# Recognizing a charged sheet and loop on transcription elongation factor 1 homolog

An exposed β-sheet is a difficult surface to grip, because it offers no deep pocket and its polar groups are already well served by water. The site considered here, on transcription elongation factor 1 homolog from Filarioidea, mixed hydrophobic and charged side chains on its strands, beside a loop carrying charges of both signs. An antibody Fv had to complement all of these at once.

Target sequence: MGKRKVKRKPPPKVKSIVPLETQFNCPFCNHERVCEVKMDRERNVGFISCRVCLEDFQTNINYLSEPIDVYSDWIDACEQANR

Starting Fv: VH: EVQLVESGGGLVQPGGSLRLSCAASGFTFSSYEMNWVRQAPGKGLEWVGEILPASLGGTTHYAESVKGRFTISRDDSKNSLYLQMNSLKTEDTAVYYCARIPRVTFEGSGGDKGQAPWGQGTTVTVSS VL: DIVMTQTPLSLSVTPGQPASISCKSSQSLVSSEGNKFLNWVLQKPGQSPQRLIYEISNRDSGVPDRFSGSGSGTDFTLKISRVEAEDVGVYYCMQLRRFPTFGQGTKLEIK

Predicted starting complex, target first:
């Protein structure tokens, strides 16, 4: 879940919490919102793929992981490869 | 074109050993988990085991019927999957297939990423 | 292990008539993330298995639109709207939520 902190007041009548981002900018082709994450929580693997350049990535996840964490792992892996 | 080709099947006595190979081409082999599936004569399909890519720890998992006797390995530099079969029993007699079995597919995927190829199979006969 | 039960195990169909195959799983094959862990596999006579339907209802490349998959939870169906001679073979449902398991297979024949 996101890191939003709410002060101690009754929550407003919230119909839904805004979902975390599930589509992201591609680090290879730089197109916006072209990378989609899919979470397989049965096997604890997250997958991300760009629909434009078809670059992809997979990483281990845990029960607290969210799509942005998969994307962050991908970005970290790209940065490590470029050192 | 995506292709999987098994080899190494043959006739072996109970208690014997055999090593199967699966040569992959037409896709980035190191990126995918790989599976072995078998089919006894006149019977249905039975999953034997899997090996995950090195990026996910290279972990193997096996059907209970073969655990402790079979070992799956891969050599990403040779685009090859292997099945080492030890302590063979007559009930291991089957055609053995290697396969990609994707659990997750992205819409609009091009090329090799969404494909689920199966090889032609290699026959193992365990008999006196 | 997730048990997959197919019915019928054998089906004889007049060409041009519809066919329907049922598959039931011992556990749900749809996750809370919306992952759909049910495939259909066809093995034609003398051939290796080939994926036919993935994620319950998506036809694989080259699969005619007379094939359709449906279902939810634990209850799934493969339908062929008009059976043709080339459809002969054994149809397996297959779950991927845990380690893969297959139904017993349904042998489709033309009568």
């Amino acid at each position: 879940m996101g890191k939003r902190k709410v002060k101690r007041k009754p929550p407003p009548k919230v119909k839904s919490i805004v979902p975390l981002e599930t589509q992201f900018n591609c680090p290879f082709c730089n197109h916006e919102r072209v990378c989609e994450v899919k979470m397989d929580r049965e096997r604890n693997v997250g997958f991300i793929s760009c629909r434009v350049c078809l670059e992809d990535f997979q990483t281990n996840i845990n029960y607290l992981s969210e799509p942005i964490d998969v994307y962050s792992d991908w970005i970290d892996a790209c940065e490590q490869a470029n050192r | 074109e995506v292709q999987l080709v098994e080899s190494g099947g043959g006739l072996v006595q109970p208690g014997g050993s055999l090593r199967l190979s699966c040569a992959a081409s037409g896709f980035t082999f190191s990126s995918y988990e790989m599976n072995w599936v078998r089919q006894a004569p006149g019977k249905g399909l039975e999953w034997v085991g899997e090996i995950l890519p090195a990026s996910l720890g290279g972990t193997t998992h096996y059907a209970e019927s073969v655990k402790g006797r079979f070992t799956i390995s891969r050599d990403d530099s040779k685009n090859s999957l292997y099945l080492q079969m030890n302590s063979l029993k007559t009930e291991d007699t089957a055609v053995y297939y290697c396969a990609r079995i994707p659990r997750v597919t992205f819409e609009g995927s091009g090329g090799d990423k969404g494909q689920a190829p199966w090889g032609q199979g290699t026959t193992v006969t365990v008999s006196s | 292990d997730i048990v997959m039960t197919q019915t019928p195990l054998s089906l004889s169909v007049t060409p041009g008539q519809p066919a329907s195959i049922s598959c039931k799983s011992s556990q749900s094959l749809v996750s809370s993330e919306g992952n759909k862990f049910l495939n259909w596999v066809l093995q034609k006579p003398g051939q290796s298995p080939q994926r036919l339907i993935y994620e319950i209802s998506n036809r694989d490349s080259g699969v005619p639109d007379r094939f359709s998959g449906s279902g939810s939870g634990t209850d799934f169906t493969l339908k062929i709207s008009r059976v043709e001679a080339e459809d002969v073979g054994v149809y397996y449902c297959m779950q991927l939520r845990r380690f893969p398991t297959f139904g017993q297979g349904t042998k489709l024949e033309i009568k």

Binder residues are marked HC (heavy chain) or LC (light chain) and numbered sequentially along each chain; residues without a prefix belong to the target. All structures and binding changes came from a computational model's assessment of each variant, not from measurement. Each candidate was compared with the template, the best design up to that point.

## LC E33N

Bearing LC E33N, the binder was predicted to bind less strongly, and the template was kept. In CDR-L1, the glutamate had rested against R41 and formed a salt bridge with it. The variant could not be placed reliably, but a neutral amide would presumably have forfeited that charge pairing.

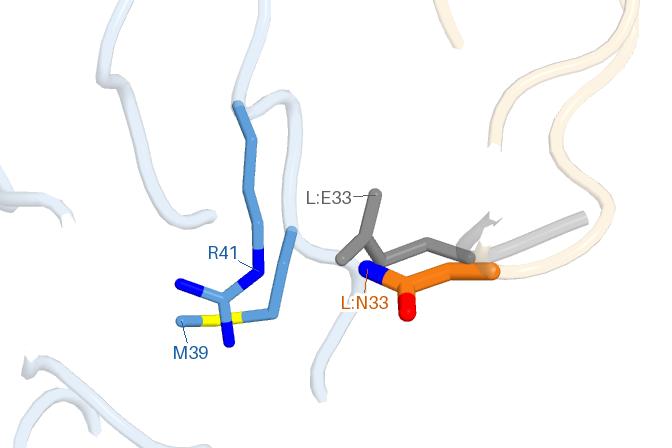
LC E33N laid onto the template's pose near M39 and R41, with the old side chain gray, the new one orange and target residues blue. In every panel, a dashed line is a polar contact in that particular model; the text follows the consensus of the predictions, so the two can differ.

## HC V104Y

When it came to HC V104Y, predicted binding improved, and this candidate became the template. The CDR-H3 valine had touched K38 and F47. Tyrosine lay against D40, V45 and F47 and hydrogen-bonded to D40 and R43. A ring tipped with a hydroxyl probably suited this boundary between hydrophobic and charged surface. Nearby, HC Y32 gained a hydrogen bond to D56, and HC E33 replaced HC S31 in bonding to Q58.

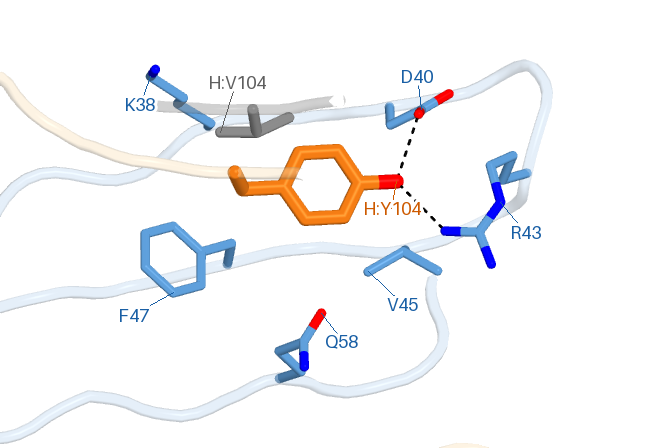
HC V104Y among K38, D40, R43, V45, F47 and Q58.

## HC G114A

Swapping in HC G114A left an about equally good binder in the model, so the template stayed. Neither residue made a lasting target contact from this CDR-H3 position, and a new contact between HC S109 and R51 brought no evident benefit.

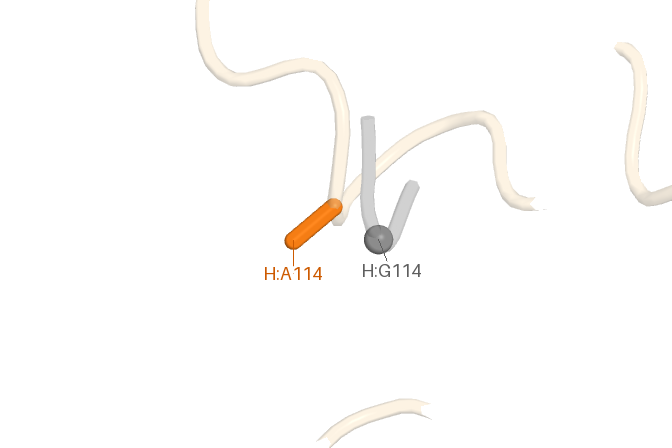
HC G114A, with no target residue near enough to be drawn.

## HC T105E and LC E33D

Once edited by HC T105E and LC E33D, the binder was expected to bind more strongly, and both substitutions entered the template. HC 105, in CDR-H3, kept its backbone hydrogen bond to K38. The shorter acid at LC 33 preserved the salt bridge to R41 and the hydrogen bond to its backbone, while its packing shifted from D40 to M39. It nevertheless remained near the like charge of D40. Neither substitution was tested alone, so the credit could not be assigned.

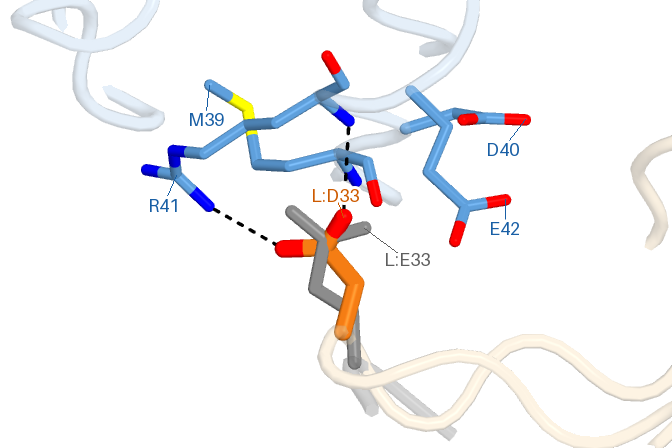
LC E33D beside M39, D40, R41 and E42.

## LC N35F and LC F37L

Against the template, LC N35F with LC F37L was predicted to give a poorer binder, and the CDR-L1 pair was dropped. LC N35 had hydrogen-bonded to the backbone of M39, whereas phenylalanine spread over K38, M39 and D40 without any group able to replace that bond. Leucine lost the faint contact of LC F37 with D40, and the salt bridge from LC E55 to K38 also disappeared.

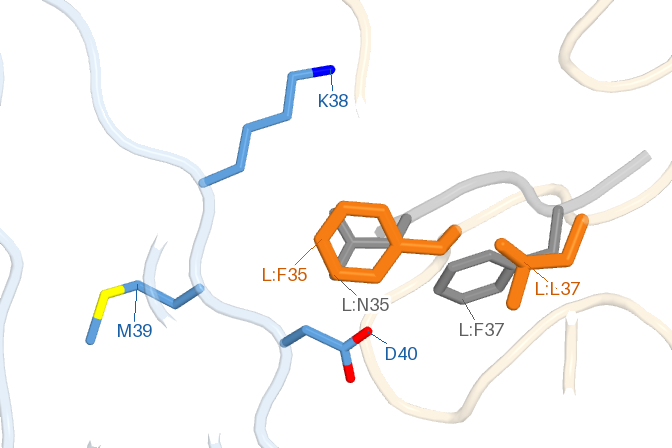
LC N35F and LC F37L near K38, M39 and D40.

## HC Y104V and LC N35F

According to the prediction, the candidate with HC Y104V and LC N35F bound far worse than the template, which was retained. Valine returned to K38 and F47, surrendering the hydrogen bonds to D40 and R43, while LC F35 again lacked the bond to M39. LC D33 also lost its salt bridge to R41, so both chains had shed polar contacts.

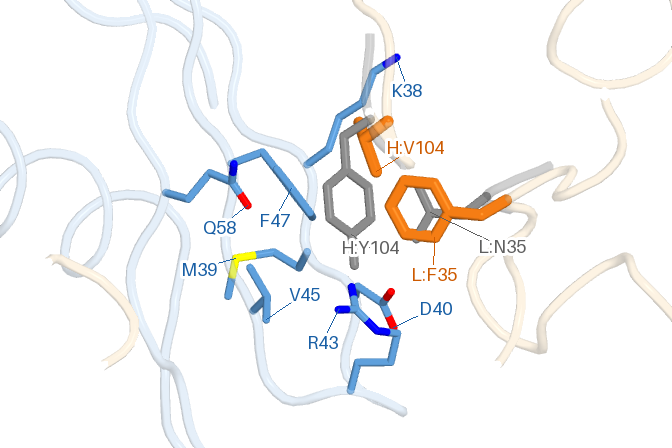
HC Y104V and LC N35F with K38, M39, D40, R43, V45 and F47.

## LC N35F

Bearing LC N35F alone, the binder was computed to bind less strongly, and it was set aside. The ring covered K38 through D40, but the M39 hydrogen bond and the salt bridge from LC D33 to R41 were lost. Added packing apparently could not repay these polar interactions. The decline was milder than in the preceding candidate, which again pointed to the value of HC Y104.

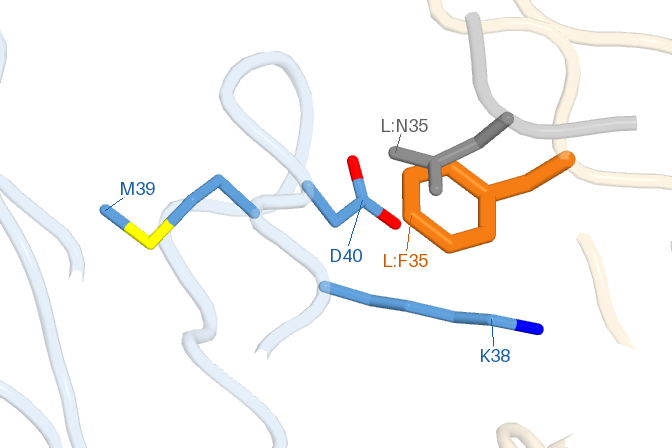
LC N35F against K38, M39 and D40.

## HC Q115F and LC N35F

As for HC Q115F with LC N35F, modelled binding became far worse, and neither was kept. In CDR-H3, HC Q115 had no stable target contact, and its replacement only grazed D56. LC F35 again traded a hydrogen bond for packing, and the light-chain salt bridges to both K38 and R41 vanished. That double loss may explain why the pair fared worse than LC N35F alone.

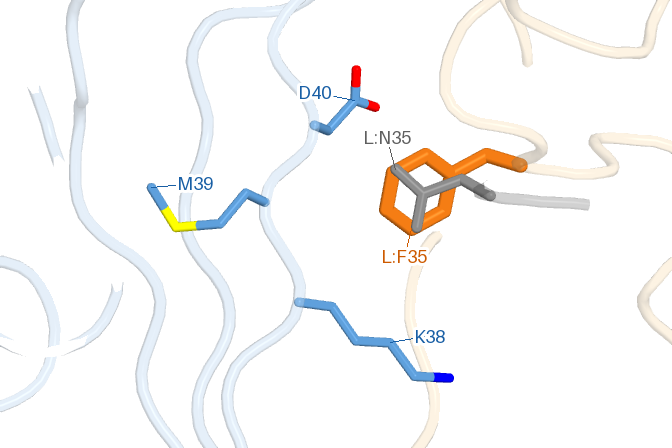
LC N35F in the double variant, with K38, M39 and D40.

## HC F106T and LC F37R

Swapping in HC F106T and LC F37R left a far weaker predicted binder, which had no dependable pose and was discarded. HC F106, in CDR-H3, had spanned E36, V37, K38, F47 and S49, a surface that threonine was probably too small to cover. LC F37 had only brushed D40, but the new charge there could also have contributed.

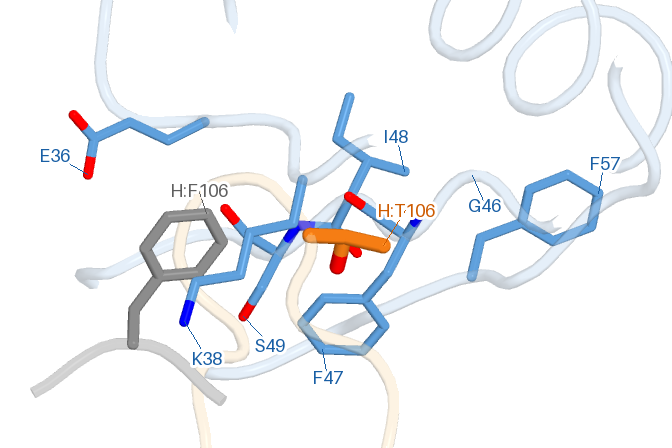
HC F106T laid onto the template's pose near E36, K38, F47 and S49.

## HC P53L and HC F106Y

Edited by HC P53L and HC F106Y, the binder was expected to bind far less strongly, and the template stood. The CDR-H2 proline had made no persistent target contact, whereas HC F106 had lain across the strands. Either a buried hydroxyl or a loop disturbed by leucine might have been costly, but the model gave no trustworthy complex from which to decide.

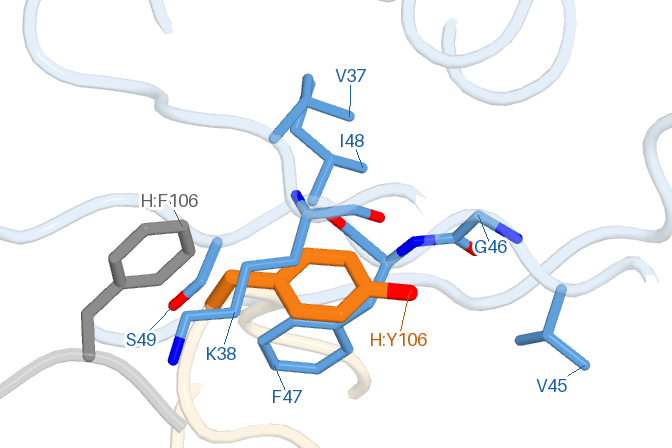
HC F106Y superimposed on the template's pose near V37, K38, F47 and S49.

## LC S31F

Against the template, LC S31F was predicted to leave a much poorer binder, and it was rejected. This CDR-L1 serine had made only glancing contact with E42, too little to explain the loss. The variant's placement was uncertain, though a large nonpolar ring may have fitted badly beside the charged loop.

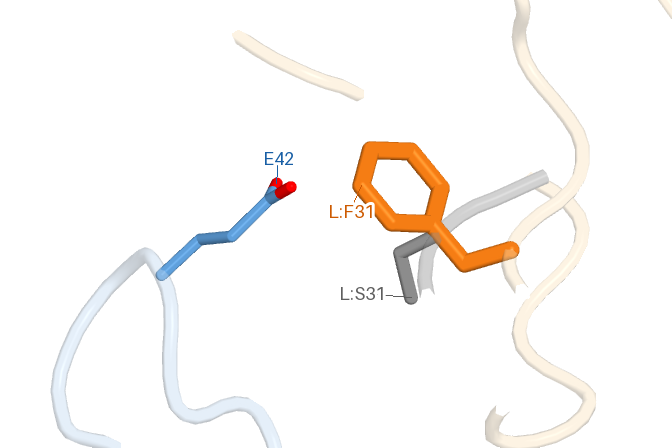
LC S31F laid onto the template's pose beside E42.

## HC E33P

According to the prediction, the HC E33P variant bound far worse than the template, and it went no further. The CDR-H1 glutamate had hydrogen-bonded to Q58. No reliable pose emerged, but proline could not have supplied that side-chain bond and may also have distorted the backbone.

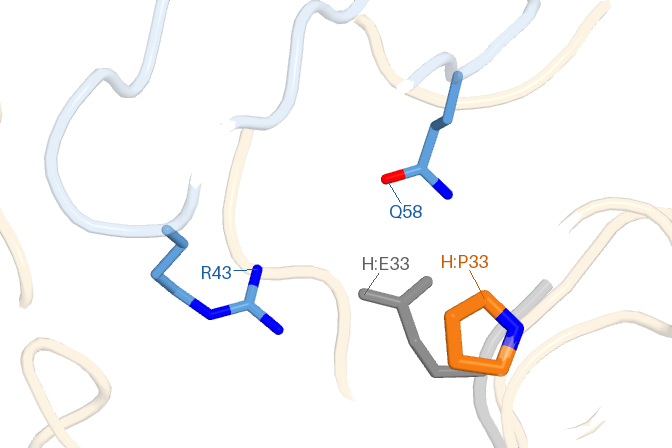
HC E33P overlaid on the template's pose with R43 and Q58.

## HC Y104K and HC E105W

Bearing HC Y104K and HC E105W, the binder was predicted to bind far less strongly, and neither substitution was adopted. Lysine removed the ring and hydroxyl that had engaged D40, R43, V45 and F47. Tryptophan added bulk where the backbone had bonded to K38. Without a credible complex, their effects could not be separated.

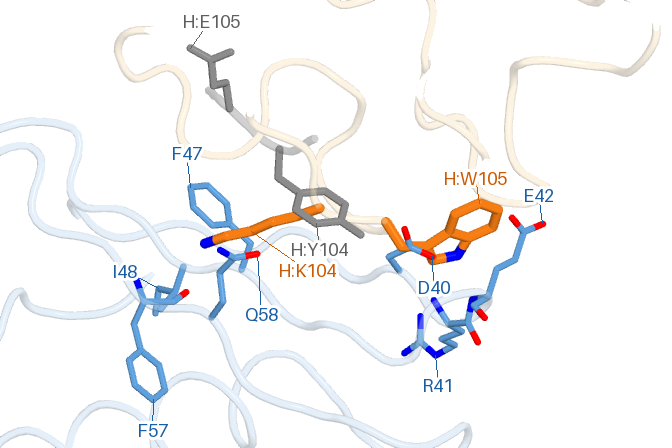
HC Y104K and HC E105W laid onto the template's pose near D40, R41, E42, F47 and Q58.

## HC F29I and HC P53A

When it came to HC F29I with HC P53A, computed binding improved, and the pair joined the template. HC 29, in CDR-H1, had no sustained target contact before or after, and HC A53 only just reached Q58. Elsewhere, HC E33 exchanged its hydrogen bond to Q58 for a salt bridge with R43, and HC S55 settled against F57. The benefit may thus have been indirect, through adjusted loops, and could not be traced to either substitution alone.

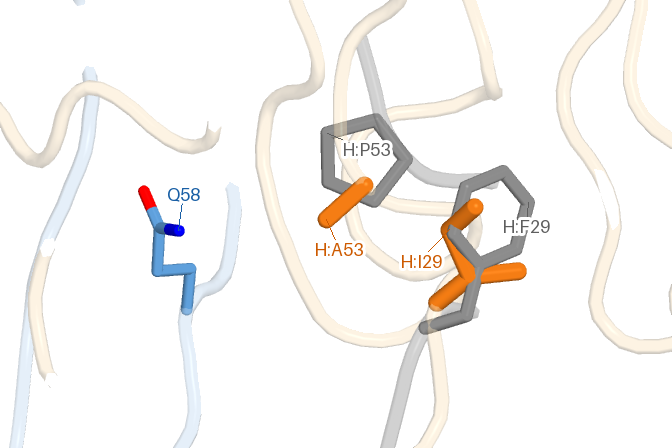
HC P53A and HC F29I, shown with Q58.

## HC S55D

Swapping in HC S55D left a much weaker binder in the model, so serine was retained. From CDR-H2, it had nestled against F57 and hydrogen-bonded to the backbone of Q58. The variant could not be positioned with confidence, but a carboxylate, costly to desolvate and unable to donate a hydrogen bond, plausibly mismatched this spot.

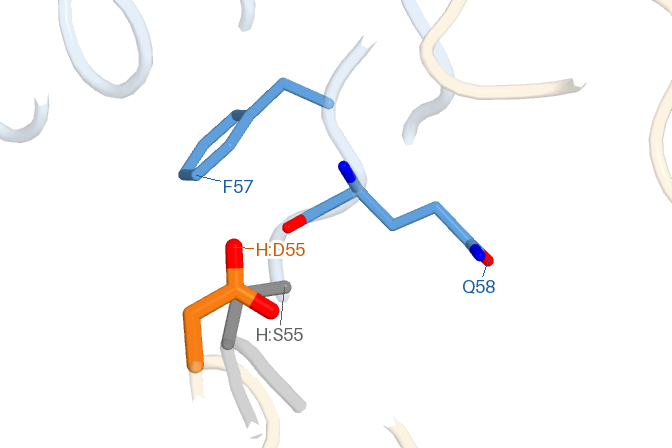
HC S55D superimposed on the template's pose beside F57 and Q58.

## HC E105Y and LC D33Y

With HC E105Y and LC D33Y introduced, the binder was expected to bind far less strongly, and the template was unchanged. No well-defined complex resulted. Tyrosine could in principle have kept the backbone bond from HC 105 to K38, but not the salt bridge from LC 33 to R41. Losing that acid was a likely contributor, as with LC E33N, although it was not isolated here.

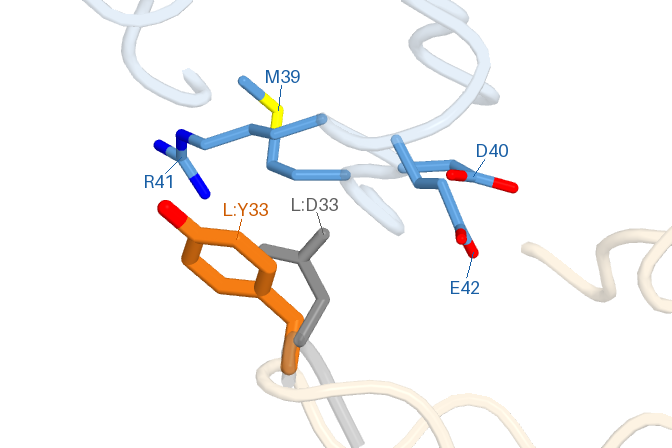
LC D33Y laid onto the template's pose near M39, D40, R41 and E42.

## LC F37L and LC R97Q

Against the template, LC F37L with LC R97Q was predicted to give a far poorer binder, and both were dropped. In CDR-L3, glutamine reduced a salt bridge with E42 to a hydrogen bond, while leucine lost the slight contact with D40. HC Y104 also disengaged from R43 and V45, and LC E55 lost its bridge to K38. Weakened charge pairing probably mattered, though either substitution could have driven the loss.

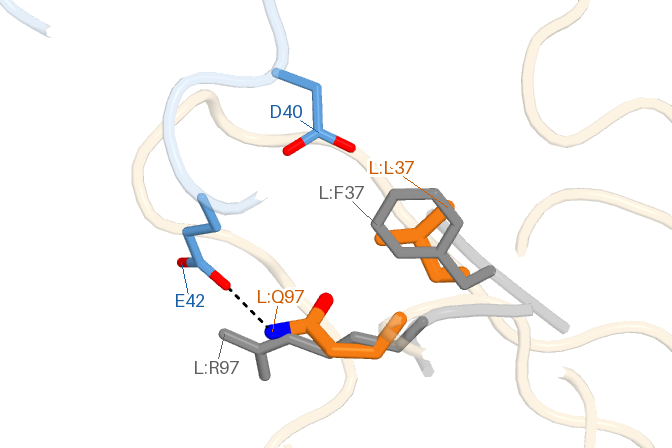
LC R97Q and LC F37L with D40 and E42.

## The resulting design

The best design carried HC F29I, P53A, V104Y and T105E together with LC E33D. It was predicted to bind far better than the starting Fv, and its interface was modelled with confidence.

Final Fv: VH: EVQLVESGGGLVQPGGSLRLSCAASGFTISSYEMNWVRQAPGKGLEWVGEILAASLGGTTHYAESVKGRFTISRDDSKNSLYLQMNSLKTEDTAVYYCARIPRYEFEGSGGDKGQAPWGQGTTVTVSS VL: DIVMTQTPLSLSVTPGQPASISCKSSQSLVSSDGNKFLNWVLQKPGQSPQRLIYEISNRDSGVPDRFSGSGSGTDFTLKISRVEAEDVGVYYCMQLRRFPTFGQGTKLEIK

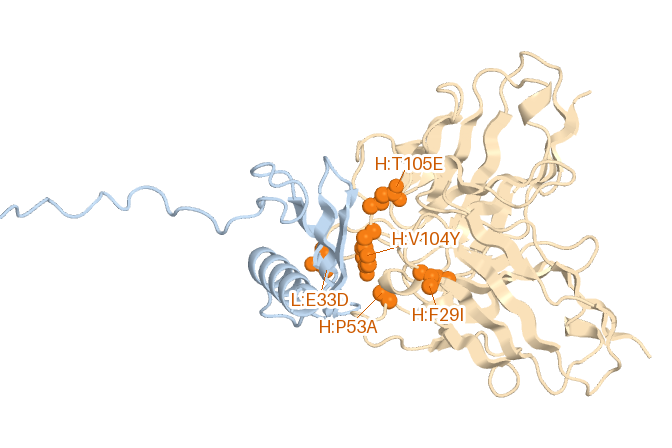
The final complex, with the target pale blue, the binder pale orange and the side chains that differ from the start as orange spheres.

## What this target wanted from a binder

On the strands, the predictions favored two aromatic residues in CDR-H3: tyrosine at HC 104, covering V45 and F47 while bonding to D40 and R43, and phenylalanine at HC 106, although that one was replaced only in double variants. Between them, HC 105 held K38 through the backbone. Small, neutral hydrogen-bonding residues, LC N35 and HC S55, were preferred against the target's backbone at M39 and Q58.

Around this center, the favored design met charge with opposite charge, placing acids at LC 33, HC 33 and LC 55 for R41, R43 and K38, respectively, and arginine at LC 97 for E42. The predictions disfavored candidates that removed such charges, put bulky rings at LC 31 or LC 35, or placed aspartate at HC 55. Extra bulk was rewarded where it added hydrogen bonds, as at HC 104, and penalized where it displaced one, as at LC 35.